Q: How does a binder grip a surface where acidic side chains, which are costly to pull from water, sit among small hydrophobic patches? That is the problem posed by this site on the glycine cleavage system H protein from Alphaproteobacteria.

The target is: MIKYSEDHEWIDLNDDTGTVGISPHAIEQLGDIVFVELPDVGINVDKGDAVAVFESVKAASDIYSPASGEIIEVNTALLDDLTAITPEAAMDCWLFKVKVSDASDLDDMMDDAAYKAMIA

The starting nanobody is: EVQLLESGGGLVQPGGSLRLSCAASGFKFNKNAMYWVRQAPGKGPEWVSTITAFRDRTYYADSVKGRFTISRDNSKNTLYLQMNSLRAEDTAVYYCAKAESPFIDFDGVYRGQGTLVTVSS

Modelled complex:
Amino acid sequence: MIKYSEDHEWIDLNDDTGTVGISPHAIEQLGDIVFVELPDVGINVDKGDAVAVFESVKAASDIYSPASGEIIEVNTALLDDLTAITPEAAMDCWLFKVKVSDASDLDDMMDDAAYKAMIA
Amino acid sequence: EVQLLESGGGLVQPGGSLRLSCAASGFKFNKNAMYWVRQAPGKGPEWVSTITAFRDRTYYADSVKGRFTISRDNSKNTLYLQMNSLRAEDTAVYYCAKAESPFIDFDGVYRGQGTLVTVSS
Repeated sequence: MIKYSEDHEWIDLNDDTGTVGISPHAIEQLGDIVFVELPDVGINVDKGDAVAVFESVKAASDIYSPASGEIIEVNTALLDDLTAITPEAAMDCWLFKVKVSDASDLDDMMDDAAYKAMIA
Repeated sequence: EVQLLESGGGLVQPGGSLRLSCAASGFKFNKNAMYWVRQAPGKGPEWVSTITAFRDRTYYADSVKGRFTISRDNSKNTLYLQMNSLRAEDTAVYYCAKAESPFIDFDGVYRGQGTLVTVSS
């Protein structure tokens, strides 16, 4: 089950584990990524907290957690080659996994069709 | 209602310094990334600097690195830009901005009316 936020994060929730990344649209808007900062594993976050940063040649932007919970994994392999972060690969370029404390956090999020309508 | 008011612009000689301020209200200031964007006459908007909500990290366009410093005082809801070693090409209207993440474009952000910085001998 994949949901999107108004801040262009996606979350793929399986059981209580949410895998989080940013949408192809967000990567298109950022452009070439030159730096990524990921959260520390083990911290607890609230829905809407800033938890990561992307820097591109055009801007630097916060990435927000779409759900409350504990950060249980971060994708350090992503840091090995930032040029692989492209709109085409966005759904494979996950940033962190959160152990979601309340699945109802996803209730106001968008499915793919609603998200695509928002960004049109 | 989001409100942003820039101040501190003026006329300065090359090599000089200015400090811009932006008074913010109507949103949770410390929970939002804040931006400086500038627009020179006859040109499109140019990102200058970001201070992030995540750990107050600071980022700069290459054209201003080493010369400009973004900061903020969350107790006063005020964003700052210290501009040193100013050059003629820094002449622009400077805007502070609050944007959704990721930063999409200048017209899609909340911004103030701007403050004019003129660098001329």

A: It has to cover nonpolar surface while leaving charged groups either solvated or paired. All the structures and binding outcomes here are computed predictions rather than measurements. Numbering runs sequentially along each chain and follows no antibody scheme.

Q: The binder's I104, in CDR3, rests against target Q29. With I104L, is binding tightened or loosened?

A: Seemingly neither, in the prediction. Leucine finds no steady contact, which suggests that the Q29 contact contributes little here. The starting design remains the current lead.

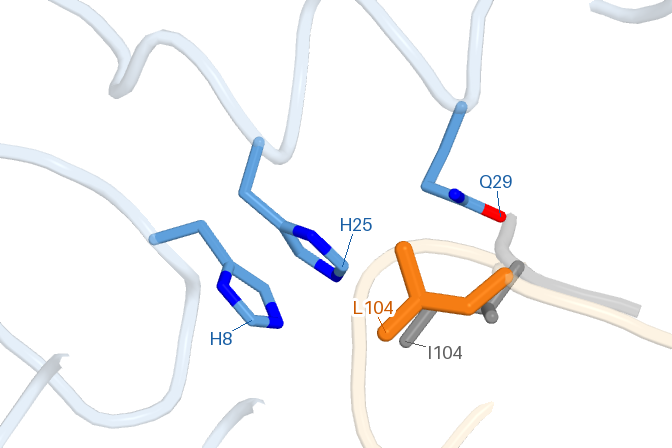
I104L is shown near target H8, H25 and Q29, with the old side chain gray, the new one orange and target residues blue. Throughout, dashed lines are the polar contacts of just the one model drawn; the discussion ignores those that don't recur across predictions.

Q: Also in CDR3, P102 touches target H8, A26 and L30, while D105 has no steady partner. How would you characterise the effect of P102L/D105N?

A: Favourable: predicted binding improves, and this becomes the current lead. L102 lies against target I63, and N105 still lacks a partner. Leucine may suit that nonpolar spot, or shedding a negative charge may help near an acidic target; the two effects cannot be separated.

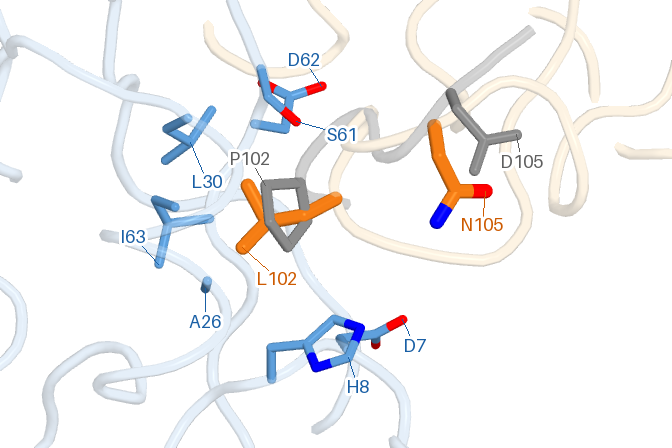
P102L/D105N is shown with target residues including H8, A26, L30 and I63.

Q: Y59, in CDR2, sits against target F35, V53, E55 and A60. What's Y59F likely to do to binding?

A: Likely enhance it, so it joins the current lead. F59 keeps the same neighbours. Only the hydroxyl is gone, suggesting that this largely nonpolar patch offers it too little in exchange for lost water.

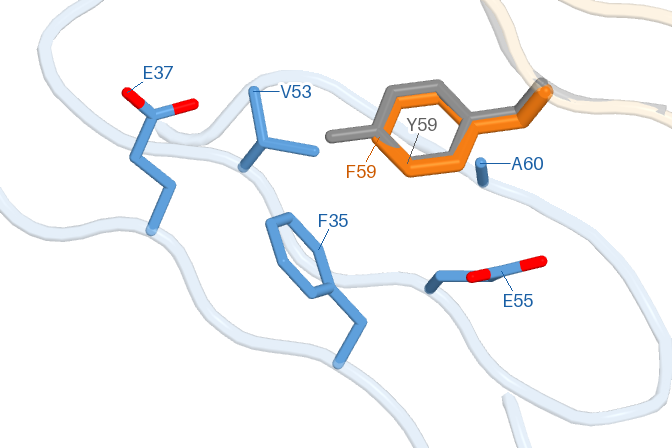
Y59F is shown with target F35, E37, V53, E55 and A60.

Q: In CDR2, F54 covers target E37 to P39 and A50 to V53. In CDR3, S101 touches target D7 and N105 grazes Q29. Would you expect F54W/S101K/N105H to help the binder engage?

A: No, it should hinder engagement, and the current lead stands. W54 loses target V53, K101 forms a salt bridge with target E6, and H105 meets target Q29. Tryptophan may fit the patch less well, though any of these changes could be responsible.

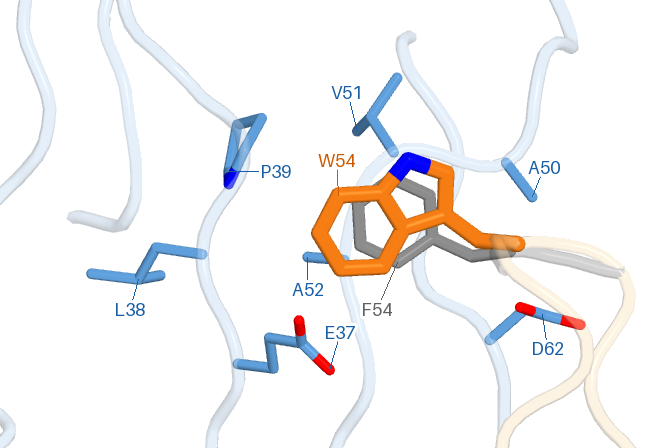
F54W is shown with target E37 to P39, A50 to A52 and D62.

Q: T52, in CDR2, contacts target V53 and D62. Does T52S tighten or loosen binding?

A: Neither, by the look of the prediction, so it is set aside. Serine only brushes those residues, implying that threonine's methyl group adds little.

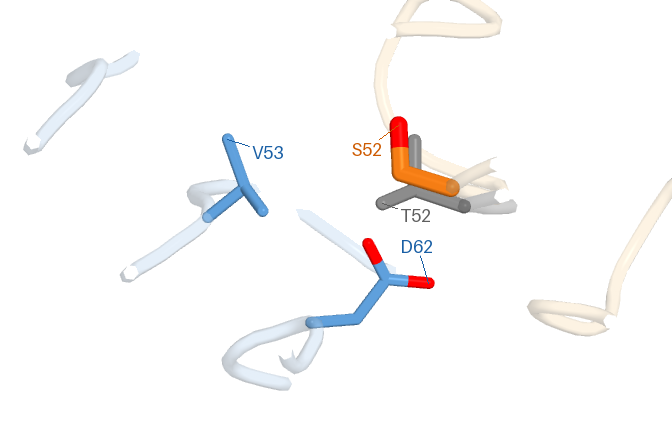
T52S is shown with target V53 and D62.

Q: A33, in CDR1, grazes target D62. R55, in CDR2, forms salt bridges with target E37 and D40, and I104 now touches target H8 and Q29. What is the effect of A33L/R55Y/I104V?

A: Strongly unfavourable: predicted binding suffers badly, and the changes are dropped. The binder cannot be placed reliably, so its new contacts are unknown. Losing arginine's charge pairing is a plausible cause, as is crowding by L33.

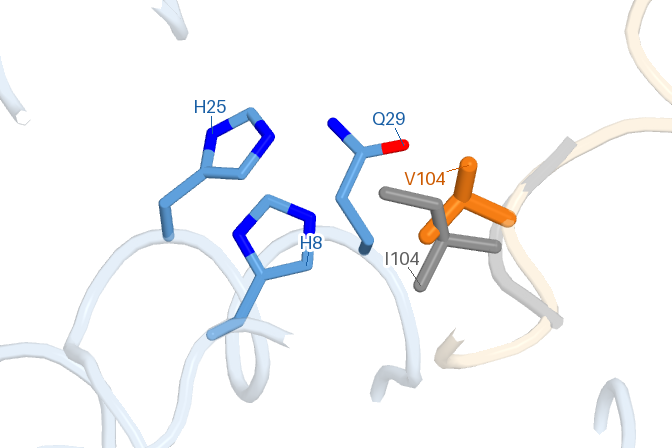
I104V is shown with target H8, H25 and Q29.

Q: In CDR3, S101 touches target D7, and L102 meets target H8, S61 and I63. F103 lies on target A59, its backbone hydrogen-bonded to S61. What's S101Y/L102W/F103L likely to do?

A: Likely diminish binding, so the current lead stays. Y101 reaches target E6, while W102 hydrogen-bonds to the target's D7 backbone and contacts I22, A26, L30 and I63. L103 hardly reaches target A59. That loss, or the strain of fitting larger rings, may outweigh the added contacts.

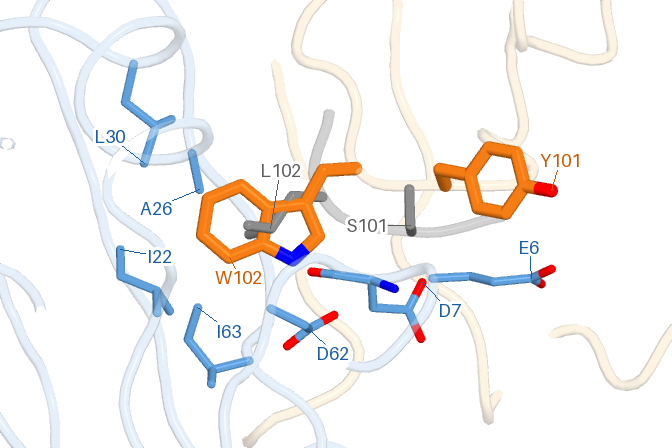
S101Y/L102W is shown with target residues including E6, D7, I22, L30 and I63.

Q: F59 contacts target F35, V53, E55 and A60, and L102 contacts target H8, S61 and I63. Would you expect F59Y/L102G to help?

A: No, engagement is expected to weaken, and neither change is kept. Y59 has the same neighbours, G102 makes a backbone hydrogen bond to target D7, and F103 shifts from target A59 to A26, L30 and S61. Tyrosine already looks inferior at 59, and removing leucine's side chain may add to the cost.

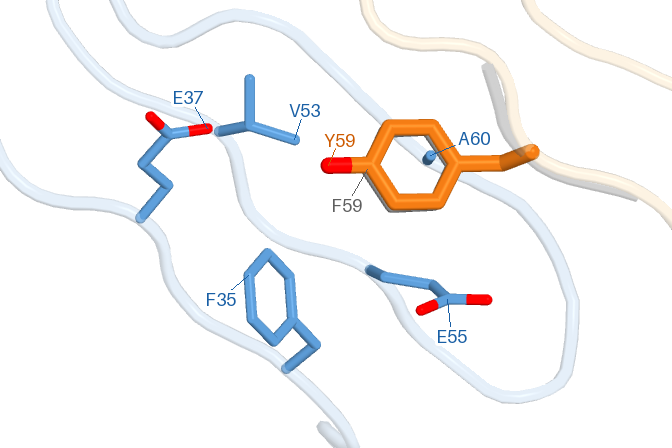
F59Y is shown with target F35, E37, V53, E55 and A60.

Q: T52 sits against target V53 and D62. With T52R, is binding tightened or loosened?

A: Greatly loosened, the prediction suggests, so threonine stays. No dependable binding arrangement emerges. Although target D62 offers an opposite charge, a position that accepts threonine or serine probably lacks room for arginine.

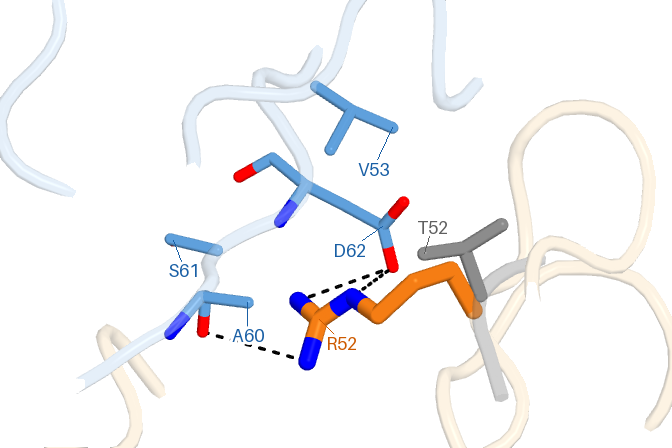
T52R is shown with target V53, A60, S61 and D62.

Q: The backbones of binder A53 and F54 hydrogen-bond to target D62, F54's ring covers the patch around target V51, and S101 touches target D7. How would you characterise A53R/F54W/S101A?

A: Very unfavourable: computed binding falls sharply, and the current lead is unchanged. There is no trustworthy complex to read contacts from. Enlarging adjacent CDR2 residues may keep their backbone away from target D62.

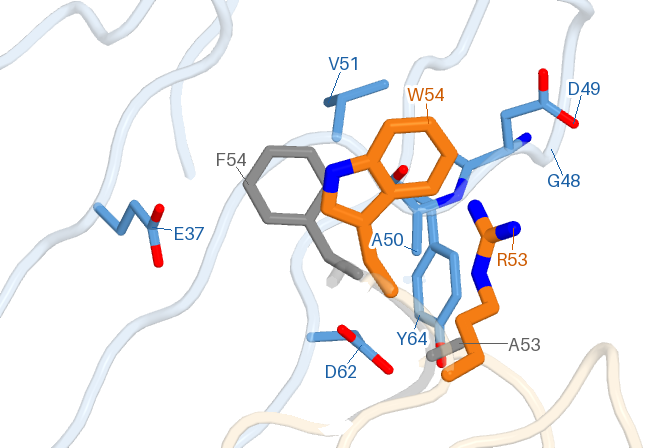
A53R/F54W is shown laid onto the earlier design's pose, near target residues including E37, D49, D62 and Y64.

Q: A33 only skims target D62, while F54 spans target E37 to P39 and A50 to V53. What's A33S/F54Y likely to do?

A: Likely diminish binding, so it is not kept. S33 gains a hydrogen bond to target D62, but Y54 loses target L38 and P39. The added hydroxyl may displace the ring, though serine could share the blame.

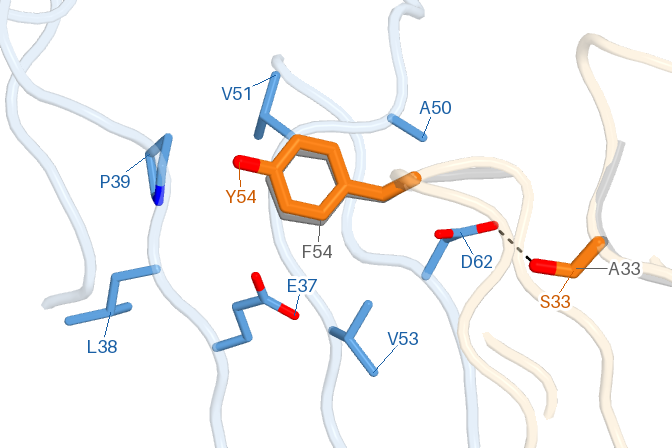
A33S/F54Y is shown with target residues including L38, P39, V51 and D62.

Q: F59 rests on target F35, V53, E55 and A60, and S101 on target D7. Should F59L/S101N help the binder engage?

A: No, it is predicted to hinder engagement, and the current lead holds. L59 touches target E55, A59 and A60 but loses F35 and V53, while N101 just grazes target E6 and D7. Binder R57 gains a salt bridge to target E55, yet binder T50 loses its hydrogen bond to the target's A60 backbone. Leucine may be a poor substitute for a flat ring here.

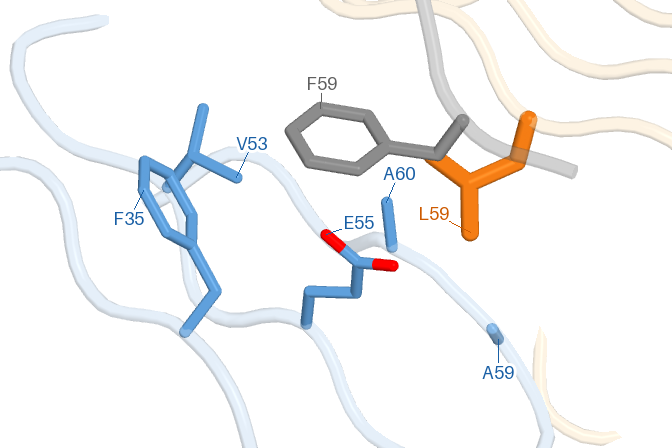
F59L is shown with target F35, V53, E55, A59 and A60.

Q: T52 contacts target V53 and D62. In CDR3, E100 grazes target D7 and S101 rests against it. Does T52S/E100P/S101G tighten or loosen binding?

A: It tightens it, by the look of the prediction, and becomes the current lead. S52 hydrogen-bonds to target D62, P100 skims target D7, and G101 lightly touches target D7, S61 and Y64. Binder A33 now meets target D62 and makes a backbone hydrogen bond to Y64, while I104 gains target A26. Since T52S alone seems neutral, the gain probably involves the CDR3 changes, perhaps by removing an acid near target D7 or reshaping the loop.

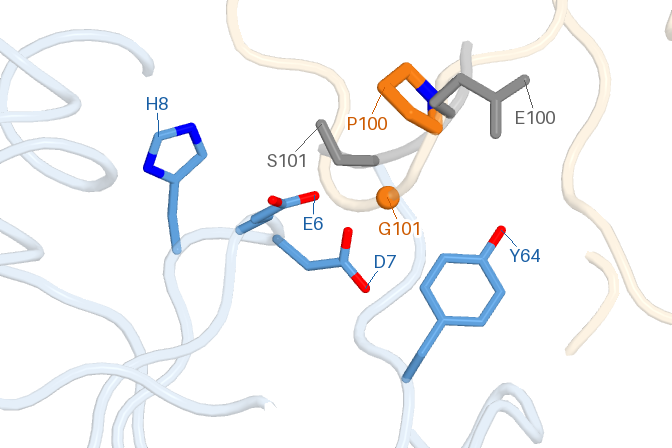
E100P/S101G is shown with target E6, D7, H8 and Y64.

Q: T50, in CDR2, touches target A60 and hydrogen-bonds to its backbone. F54 covers target E37 to P39 and A50 to V53, and F103 lies on target A59. What is the effect of T50Y/F54V/F103M?

A: Highly unfavourable: modelled binding suffers greatly, and none of it is kept. Y50 trades the backbone bond for one to target D62. V54 loses target E37 to P39, and M103 loses target A59 while keeping its backbone bond to S61. Framework W47 also loses target A59 and A60. Several weakened contacts probably add up.

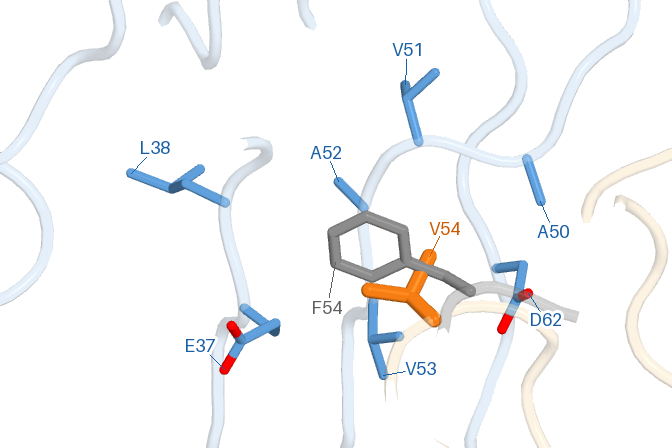
F54V is shown with target E37, L38, A50 to V53 and D62.

Q: G108, in CDR3, has no steady target contact. What's G108S likely to do to binding?

A: Likely nothing, so glycine stays. Binder I104 loses target L30, but serine itself finds no partner, probably because it lies away from the interface.

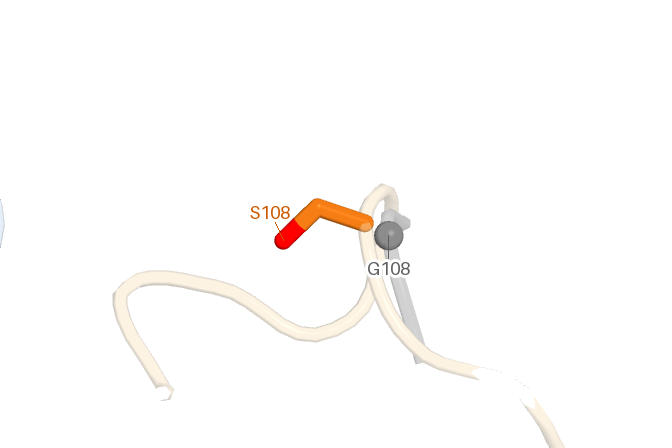
G108S is shown, with no target residue close enough to draw.

Q: Which design comes out best overall?

A: The one carrying T52S/Y59F/E100P/S101G/P102L/D105N. It is predicted to bind far better than the start, with a confidently modelled interface.

Its sequence is: EVQLLESGGGLVQPGGSLRLSCAASGFKFNKNAMYWVRQAPGKGPEWVSTISAFRDRTFYADSVKGRFTISRDNSKNTLYLQMNSLRAEDTAVYYCAKAPGLFINFDGVYRGQGTLVTVSS

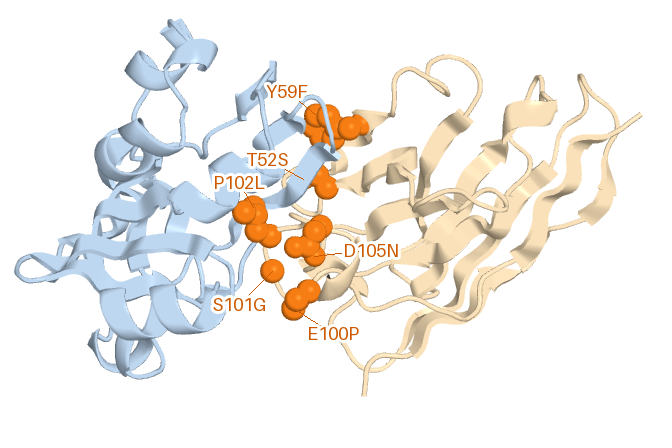
The whole final complex is shown with the target pale blue, the binder pale orange and side chains that differ from the start as orange spheres.

Q: What does this target want from a binder?

A: The predictions favour phenylalanine at binder positions 54 and 59, covering the nonpolar strand surface around target V53, though only 59 is tested alone. They favour small residues nearby: T50 bonding to the target's A60 backbone, and S52 and the A53 backbone bonding to target D62. The best design also pairs target acids with basic side chains, using R55 for E37 and D40, R57 for E37, and K31 for D49.

In CDR3, they favour an uncharged P100 and G101 followed by hydrophobic side chains: L102 on target I63, F103 on target A59, which framework W47 also covers, and I104 against the target helix at A26, Q29 and L30.

They disfavour arginine at 52 and tyrosine at 59. Designs that enlarge 33, 50 or 53, or replace F54 or F103, also fare worse, though those warnings come from combined changes.